User: The target is a FlgD Ig-like domain-containing protein from a Solirubrobacterales bacterium, possibly just one domain of it. The binder is a 65-residue minibinder.

Target: MRIKLVGFLAALATMLAGSTAWAAMQPAPASFTLSASGNVSQGVTVKPVLKKPRTLGLVIFKAPKHTEVGTVVLGAFSGHPLIHWNLKVHGKVLSSGSYVISLRVFAHAKPADIPAPPPRKLTISGHHVRVG

Starting binder: SRIERQLSALINKLIRDVARILGGENARIFRKAMREARKKIKSEEQMAELISLLFEFDEELKAAQ

In silico complex, binder last:
């Protein structure tokens, strides 16, 4: 464990010494899908496909004007995680309506190096949520 | 900002997870280094970079168990 800790501390020192000022919330480099059991109270599952470990978020737009509702931080993940989202933005469950959901990566990668996955549609009607 | 609070909470969770695996003196060294590093981190992008380092370290430690 001590050798691994020393390696981490060296990487940390390198990160802190380097420039991190290039700031972008990047689209995820991988595809993703959503799935829902159908009840708003059970939320949805976010199913990305990741080639590298990524810190992920969602950006939510409300149709038809595509007004930005907000951003949700999901966490750090790799591979093919199944990520629960309770449909809350700013602490509130989304109201009835049609939404466009984009997956975002919090990273220093240049935008040209990260292909944008297609956004996903989500419809909420009363207590029911439908993907699509 | 709300995003900064969410990223900070994720950093806190990852620090706890890593420190739990390290244990003892290694955890104390790690936590001290984290306190010093966080003084220098000022943007969401720096927070995300730290999250990436912590996530990969946590994964490395789990794989070694």
């Amino acid at each position: 464990m001590r050798i691994k800790l020393v390696g981490f501390l060296a990487a940390l020192a390198t990160m802190l010494a380097g420039s991190t000022a290039w700031a972008a919330m990047q689209p995820a480099p991988a595809s993703f899908t959503l799935s829902a059991s159908g009840n708003v109270s059970q939320g949805v599952t976010v199913k990305p496909v990741l080639k590298k470990p990524r810190t992920l978020g969602l950006v939510i737009f409300k149709a038809p004007k595509h007004t930005e509702v907000g951003t949700v931080v999901l966490g750090a993940f790799s591979g093919h995680p199944l990520i629960h989202w309770n449909l809350k933005v700013h602490g509130k469950v989304l109201s009835s309506g049609s939404y466009v959901i984009s997956l975002r990566v919090f990273a220093h990668a240049k935008p040209a190096d990260i292909p944008a996955p297609p956004p996903r549609k989500l419809t909420i009607s009363g207590h029911h949520v439908r993907v699509g | 900002s709300r995003i900064e609070r969410q990223l900070s909470a994720l950093i806190n969770k990852l620090i706890r997870d890593v420190a739990r695996i390290l244990g003892g003196e290694n955890a104390r060294i790690f936590r001290k280094a984290m306190r010093e590093a966080r003084k220098k981190i000022k943007s969401e992008e720096q927070m995300a970079e730290l999250i990436s380092l912590l996530f990969e370290f946590d994964e490395e430690l789990k794989a070694a168990q």

What does the site look like?

Advisor: The target offers a largely hydrophobic helix, including L5, F8, L12, M15 and L16, alongside strands bearing T55, V73, A76 and F106 and loops containing W22 and P53. The binder meets this surface with three helices. All structures here are computer models, and every binding outcome is predicted from them rather than measured.

User: Round 1 changes the binder with F30N and E49K. What happens?

Advisor: Together they are expected to reduce affinity sharply. In the starting design, F30 on the second helix rests against target L5 and F8, while E49 on the third touches target M15 and hydrogen-bonds to H108. The variant cannot be placed reliably. Losing an aromatic ring or reversing a charge could each be responsible.

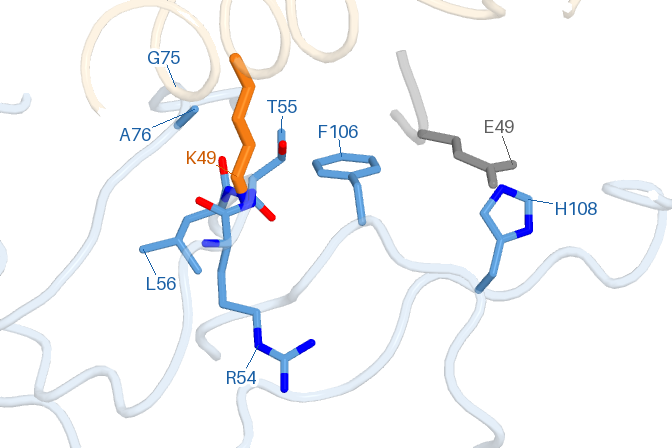
E49K is overlaid on the earlier design's pose near target F106 and H108, with the old side chain gray, the new one orange and target residues blue. Dashes in these pictures mark polar contacts in a single prediction; a bond that most other predictions lack is treated as absent in the text.

User: What about I51L?

Advisor: This change is expected to enhance affinity, and the variant becomes the current lead. The third-helix side chain moves from target T55 to A76 as the pose shifts. Binder Q6 gains a hydrogen bond to the target's A76 backbone, and binder I3 leaves target T71 and F106 for V73. Leucine branches farther from the backbone than isoleucine, which may let the binder settle differently against the strands.

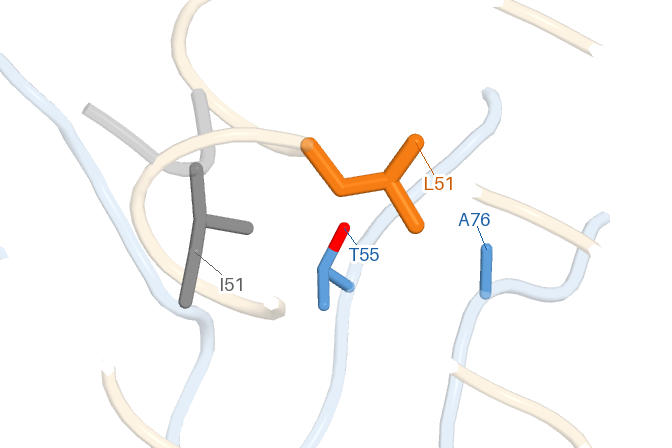
I51L is shown with target T55 and A76.

User: And I3V, on the first helix?

Advisor: Expected affinity is essentially unchanged, so it is not kept. Isoleucine touches target V73 and G75, whereas the smaller valine reaches only V73. The extra reach appears dispensable.

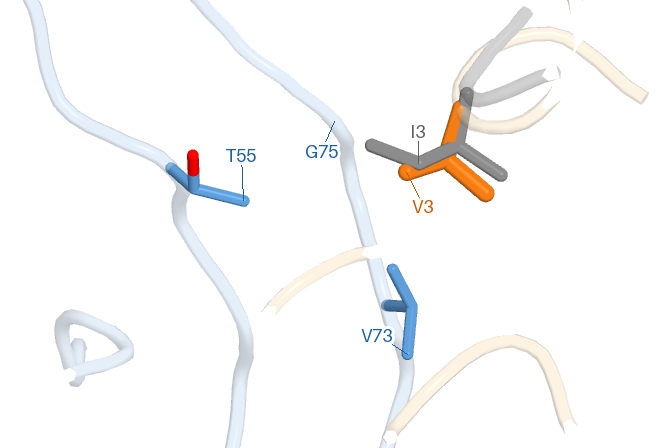
I3V appears beside target V73 and G75.

User: Round 4 combines L22H, F30Y and S52A.

Advisor: The combination is expected to reduce affinity and is dropped. Binder residue 22 still touches target M1, and residue 30 still meets L5 and F8, although both are now more polar. Alanine 52 stays against target F106 but lacks the hydroxyl that bonded to its backbone. That lost bond is a plausible cost, though no change is isolated.

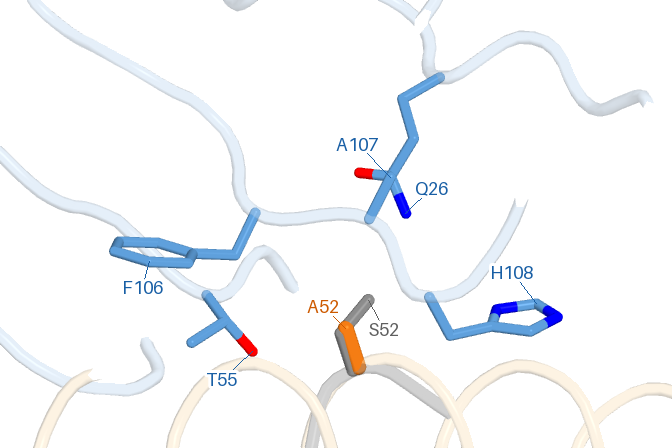
S52A is drawn near target T55, F106 and H108.

User: How does I3V fare together with F55L?

Advisor: The pair is expected to enhance affinity, and both enter the current lead. V3 again touches only target V73. On the third helix, F55 lies against target P53 and A76, while leucine meets P53 and R54. Binder S52 also gains a backbone hydrogen bond to target T55. Since I3V alone was neutral, F55L probably drives the gain, perhaps because a smaller side chain lets the helix sit closer.

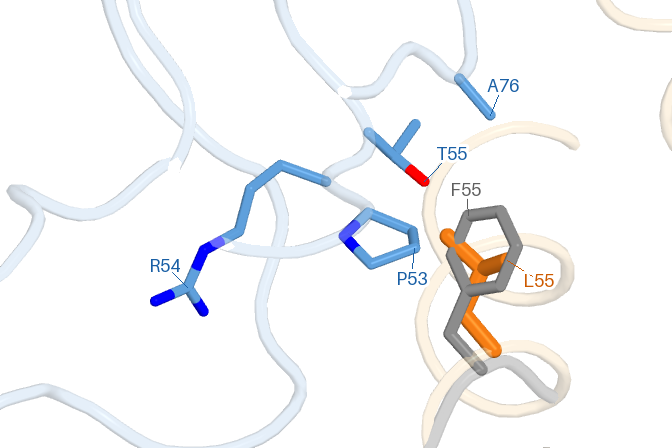
F55L is shown among target P53, R54, T55 and A76.

User: What do R2I and L10K do?

Advisor: They are expected to leave affinity about level, and the current lead stands. In the first helix, binder residue 2 gives up target F77 and a hydrogen bond to the L74 backbone, while K10 newly reaches target A76. Binder N26 gains a hydrogen bond to target R2, but binder S52 loses its backbone bond to target T55. Gains and losses may cancel.

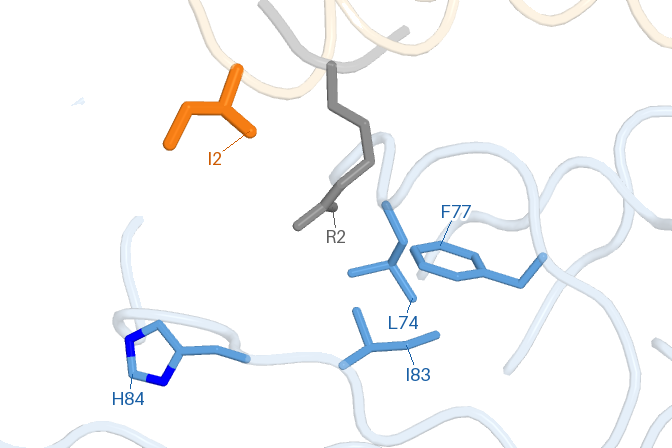
R2I is pictured near target L74 and F77.

User: Round 7 tries A48Y.

Advisor: A large reduction in affinity is expected, so alanine stays. A48 sits on the third helix against target F106, and with tyrosine no dependable complex emerges. A space that suits a methyl group probably cannot hold an aromatic ring.

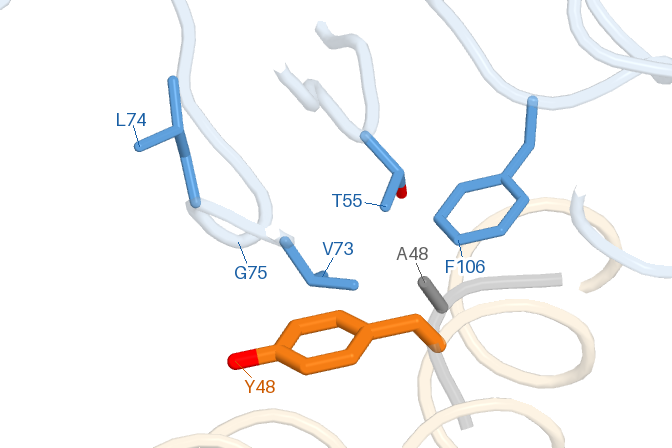
A48Y is shown with target T55, V73 and F106.

User: What about R2I with V18T and N26D?

Advisor: This set is expected to enhance affinity, and all three join the current lead. Binder I2 only grazes target L74, losing arginine's hydrogen bond and its contact with F77. Residue 18 has no lasting target contact before or after, and residue 26 stays against target L5. Binder I41 gains target M15, and binder E60 gains K4. A more negative binder may suit the target's nearby R2 and K4, but the contacts single out no cause.

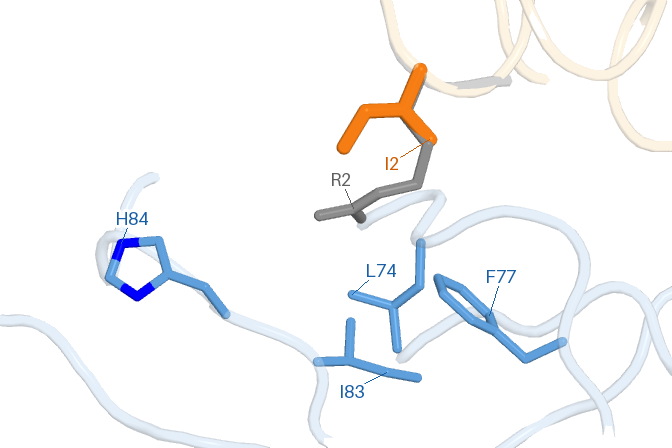
R2I is drawn alongside target L74, F77 and H84.

User: Round 9 brings Q6M, F30Y, I41M and E60F.

Advisor: Affinity is expected to fall steeply, and none is retained. In the current lead, Q6 hydrogen-bonds to the target's A76 backbone, F30 meets target L5 and F8, loop residue I41 touches M15 and L16, and E60 lies against K4. Methionine cannot make glutamine's bond, and phenylalanine removes a negative charge beside a lysine. With no trustworthy pose for the variant, the cause stays open.

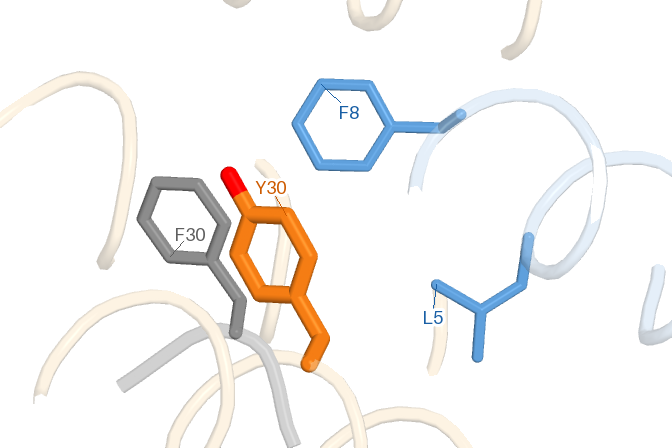
F30Y appears with target L5 and F8.

User: And D26S with F57K?

Advisor: These are expected to reduce affinity greatly, so the current lead holds. S26 only brushes target L5. F57, on the third helix, spans target K4, L5 and F8, but lysine keeps only F8. Replacing a ring with a positive charge near target K4 looks unfavorable, though removing the aspartate may also contribute.

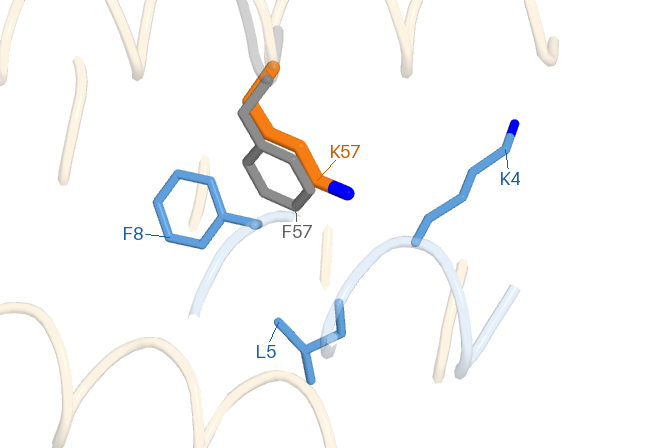
F57K is shown against target K4, L5 and F8.

User: Round 11 makes A37S, E45Q, Q46F and S52T.

Advisor: Enhanced affinity is expected, and this variant becomes the current lead. S37 has only faint contact with target L12 and L16, where alanine sat snugly. Q45 leaves target V73 for F106 and hydrogen-bonds to the A23 backbone. F46 covers target M15 and L16, where glutamine merely skimmed M15.

T52 loses serine's bond to the target's F106 backbone, but touches W22 and F106 and hydrogen-bonds to T55. Binder E49 also gains bonds to the backbone of target W22 and A23. Better hydrophobic cover and new backbone bonds may both help, but the credit belongs to the group.

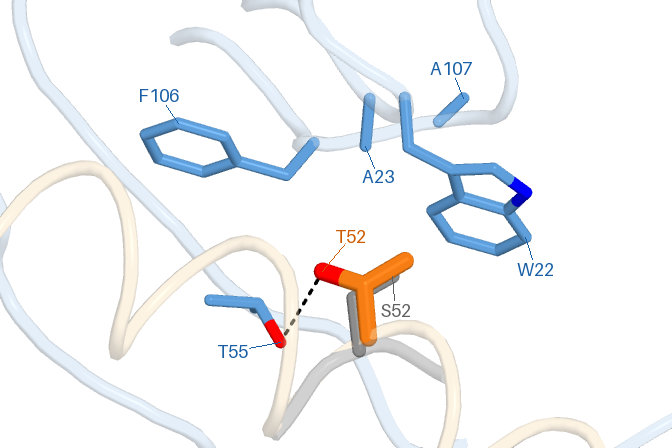
S52T is pictured among target W22, T55 and F106.

User: What follows from V3I, L22N, T52G and F57Y?

Advisor: They are expected to reduce affinity markedly and are set aside. Binder I3 touches target V73, N22 bonds to the target's M1 backbone, and Y57 keeps L5 and F8 while adding K4. G52 retains a backbone bond to target T55 but loses W22 and F106, and binder Q45 loses its bond to A23. Glycine may leave a gap and loosen the helix, although its role is not isolated.

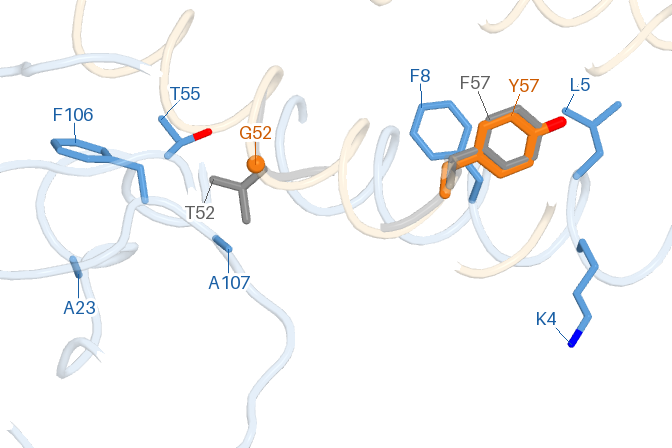
T52G and F57Y are shown with target K4, L5, F8, T55 and F106.

User: How about L53N alone?

Advisor: Expect a severe reduction in affinity, so leucine remains. Binder L53 nestles from the third helix among target F8, A11, L12, M15 and W22. The asparagine variant has no reliable placement, probably because a polar amide is poorly suited to this oily pocket.

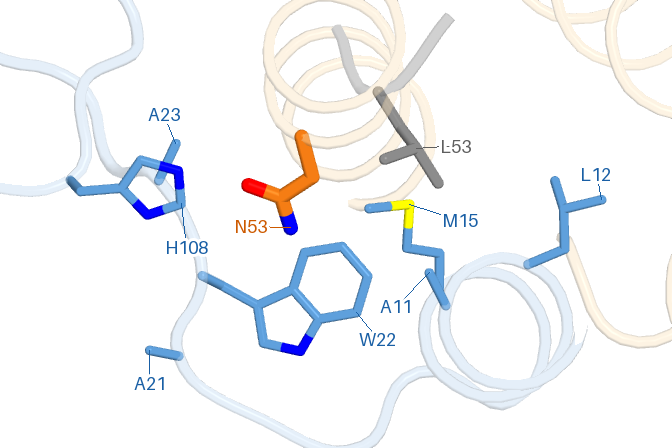
L53N is drawn near target A11, L12, M15 and W22.

User: And K40I?

Advisor: It is expected to reduce affinity substantially and is not kept. K40, late in the second helix, lies against target L16, and the isoleucine variant yields no convincing complex. Lysine's flexible stem may cover the leucine while its charge stays in water, though that contact alone hardly explains so large an effect.

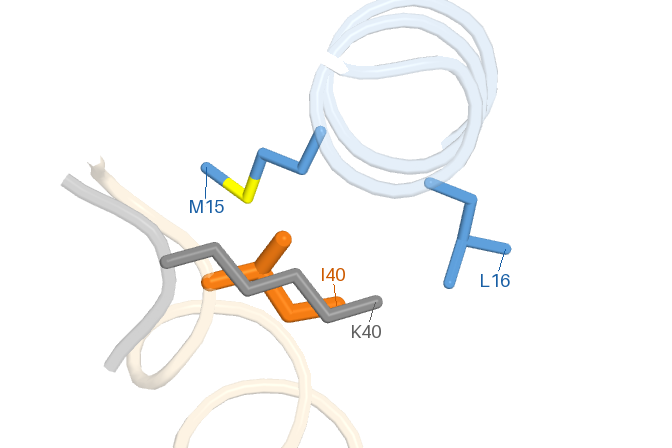
K40I appears beside target M15 and L16.

User: Round 15 is L50M.

Advisor: The expected affinity drops heavily, and the current lead stays. L50 on the third helix touches target M15, while the methionine variant cannot be positioned with confidence. Both residues are hydrophobic, so leucine's branched shape may matter, either at the interface or within the binder's fold.

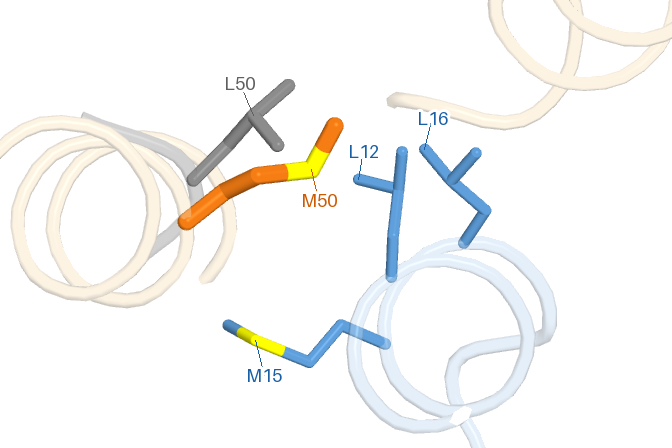
L50M is shown with target L12, M15 and L16.

User: What does E49D do?

Advisor: A strong reduction in affinity is expected, so glutamate stays. E49 lies along target M15, A21 and A23 and hydrogen-bonds to the W22 and A23 backbone. No credible pose emerges with aspartate. It keeps the charge but is one carbon shorter, which suggests that reach matters here.

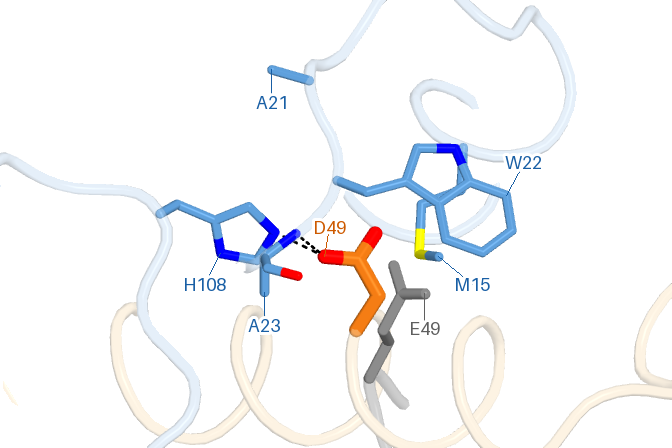
E49D is pictured near target M15, A21, W22 and A23.

User: And L55M?

Advisor: This change is expected to reduce affinity by a wide margin and is discarded. Methionine keeps target P53 but trades R54 for A76, the same pattern phenylalanine showed. Binder D26, I29 and F30 all lose target L5. The longer side chain may tilt the binder, pulling its second helix off the target's helix.

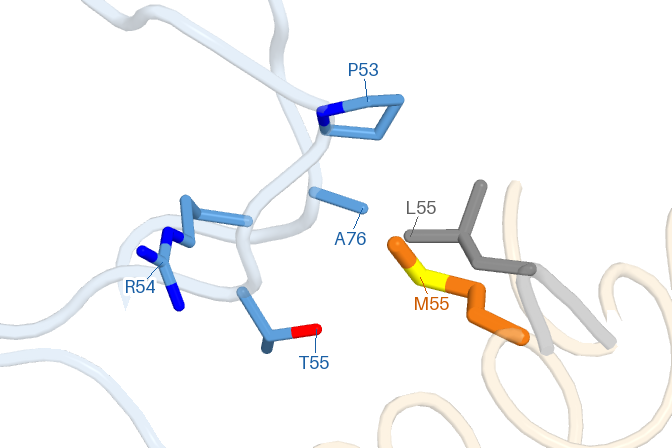
L55M is drawn among target P53, R54 and A76.

User: Round 18 combines F46Q, L51I and T52D.

Advisor: Together they are expected to reduce affinity considerably, and the current lead is unchanged. Q46 loses target L16 and scarcely reaches M15, while I51 only grazes T55 and A76. D52 keeps target F106 and forms hydrogen bonds with H108, but gives up W22 and T55. Binder Q45 loses its bond to target A23, and E49 its bond to W22. The new bonds apparently cannot offset these losses.

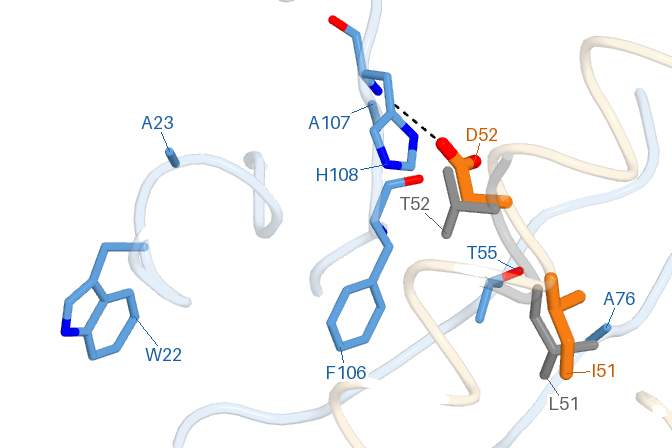
T52D and L51I are shown with target W22, T55, A76, F106 and H108.

User: What about A33V with E49P?

Advisor: The pair is expected to reduce affinity, so neither is adopted. V33, on the second helix, makes firmer contact with target L9 than alanine does. P49 touches target M15, W22 and A23 but cannot form glutamate's hydrogen bonds, and binder Q45 loses its bond to A23. Proline may also distort the helix. The predicted loss is milder than with E49D, so missing bonds are probably not the whole story at this position.

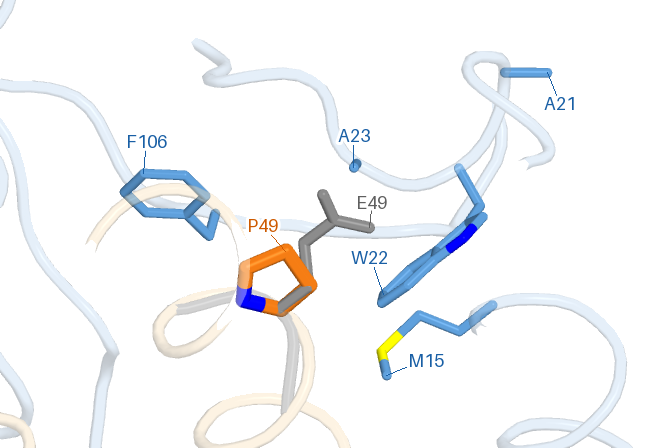
E49P appears near target M15, W22 and A23.

User: Which design comes out best overall?

Advisor: The round 11 design is expected to enhance affinity greatly over the start, and its modelled interface is confident. It carries R2I, I3V, V18T, N26D, A37S, E45Q, Q46F, I51L, S52T and F55L.

Final binder: SIVERQLSALINKLIRDTARILGGEDARIFRKAMRESRKKIKSEQFMAELLTLLLEFDEELKAAQ

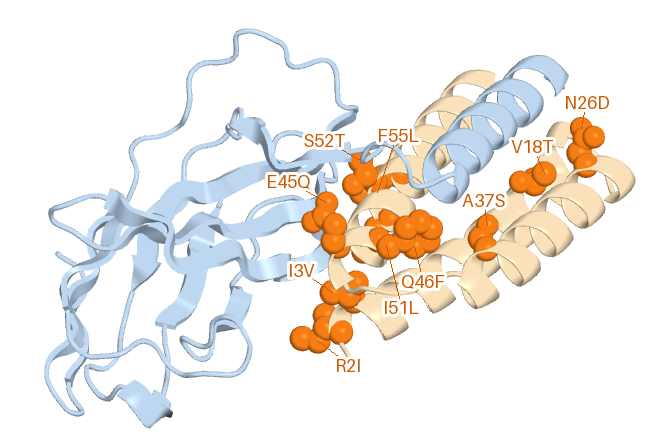
The whole final complex shows the target in pale blue and the binder in pale orange, with side chains that differ from the start as orange spheres.

User: So what does this target want from a binder?

Advisor: The predictions favor hydrophobic cover for the target's helix, supplied mostly by the binder's third helix. Binder L53 fills the pocket among target F8, L12, M15 and W22, with L50 and F46 against M15. Binder F30 and F57 cover target L5 and F8, and K40 rests on L16. Toward the strands, the models prefer leucine at binder positions 51 and 55 and a small residue such as alanine at 48.

Polar groups with the right reach complete the modelled interface. Binder E49 bonds to the target's W22 and A23 backbone, Q45 to A23, Q6 to A76 and T52 to T55. Binder D26, E59 and E60 form salt bridges with target R2, K52 and K4, respectively. Support for positions 6, 26, 30, 45, 46, 52, 57 and 60 comes from contacts and grouped changes, so it is less certain, and nothing at 59 is tested.

The predictions disfavor bulk at binder position 48, a polar residue at 53, isoleucine at 40, a shortened acid at 49 and methionine at 50 or 55. Even a chemically similar replacement can be costly in these models when its length or branching differs.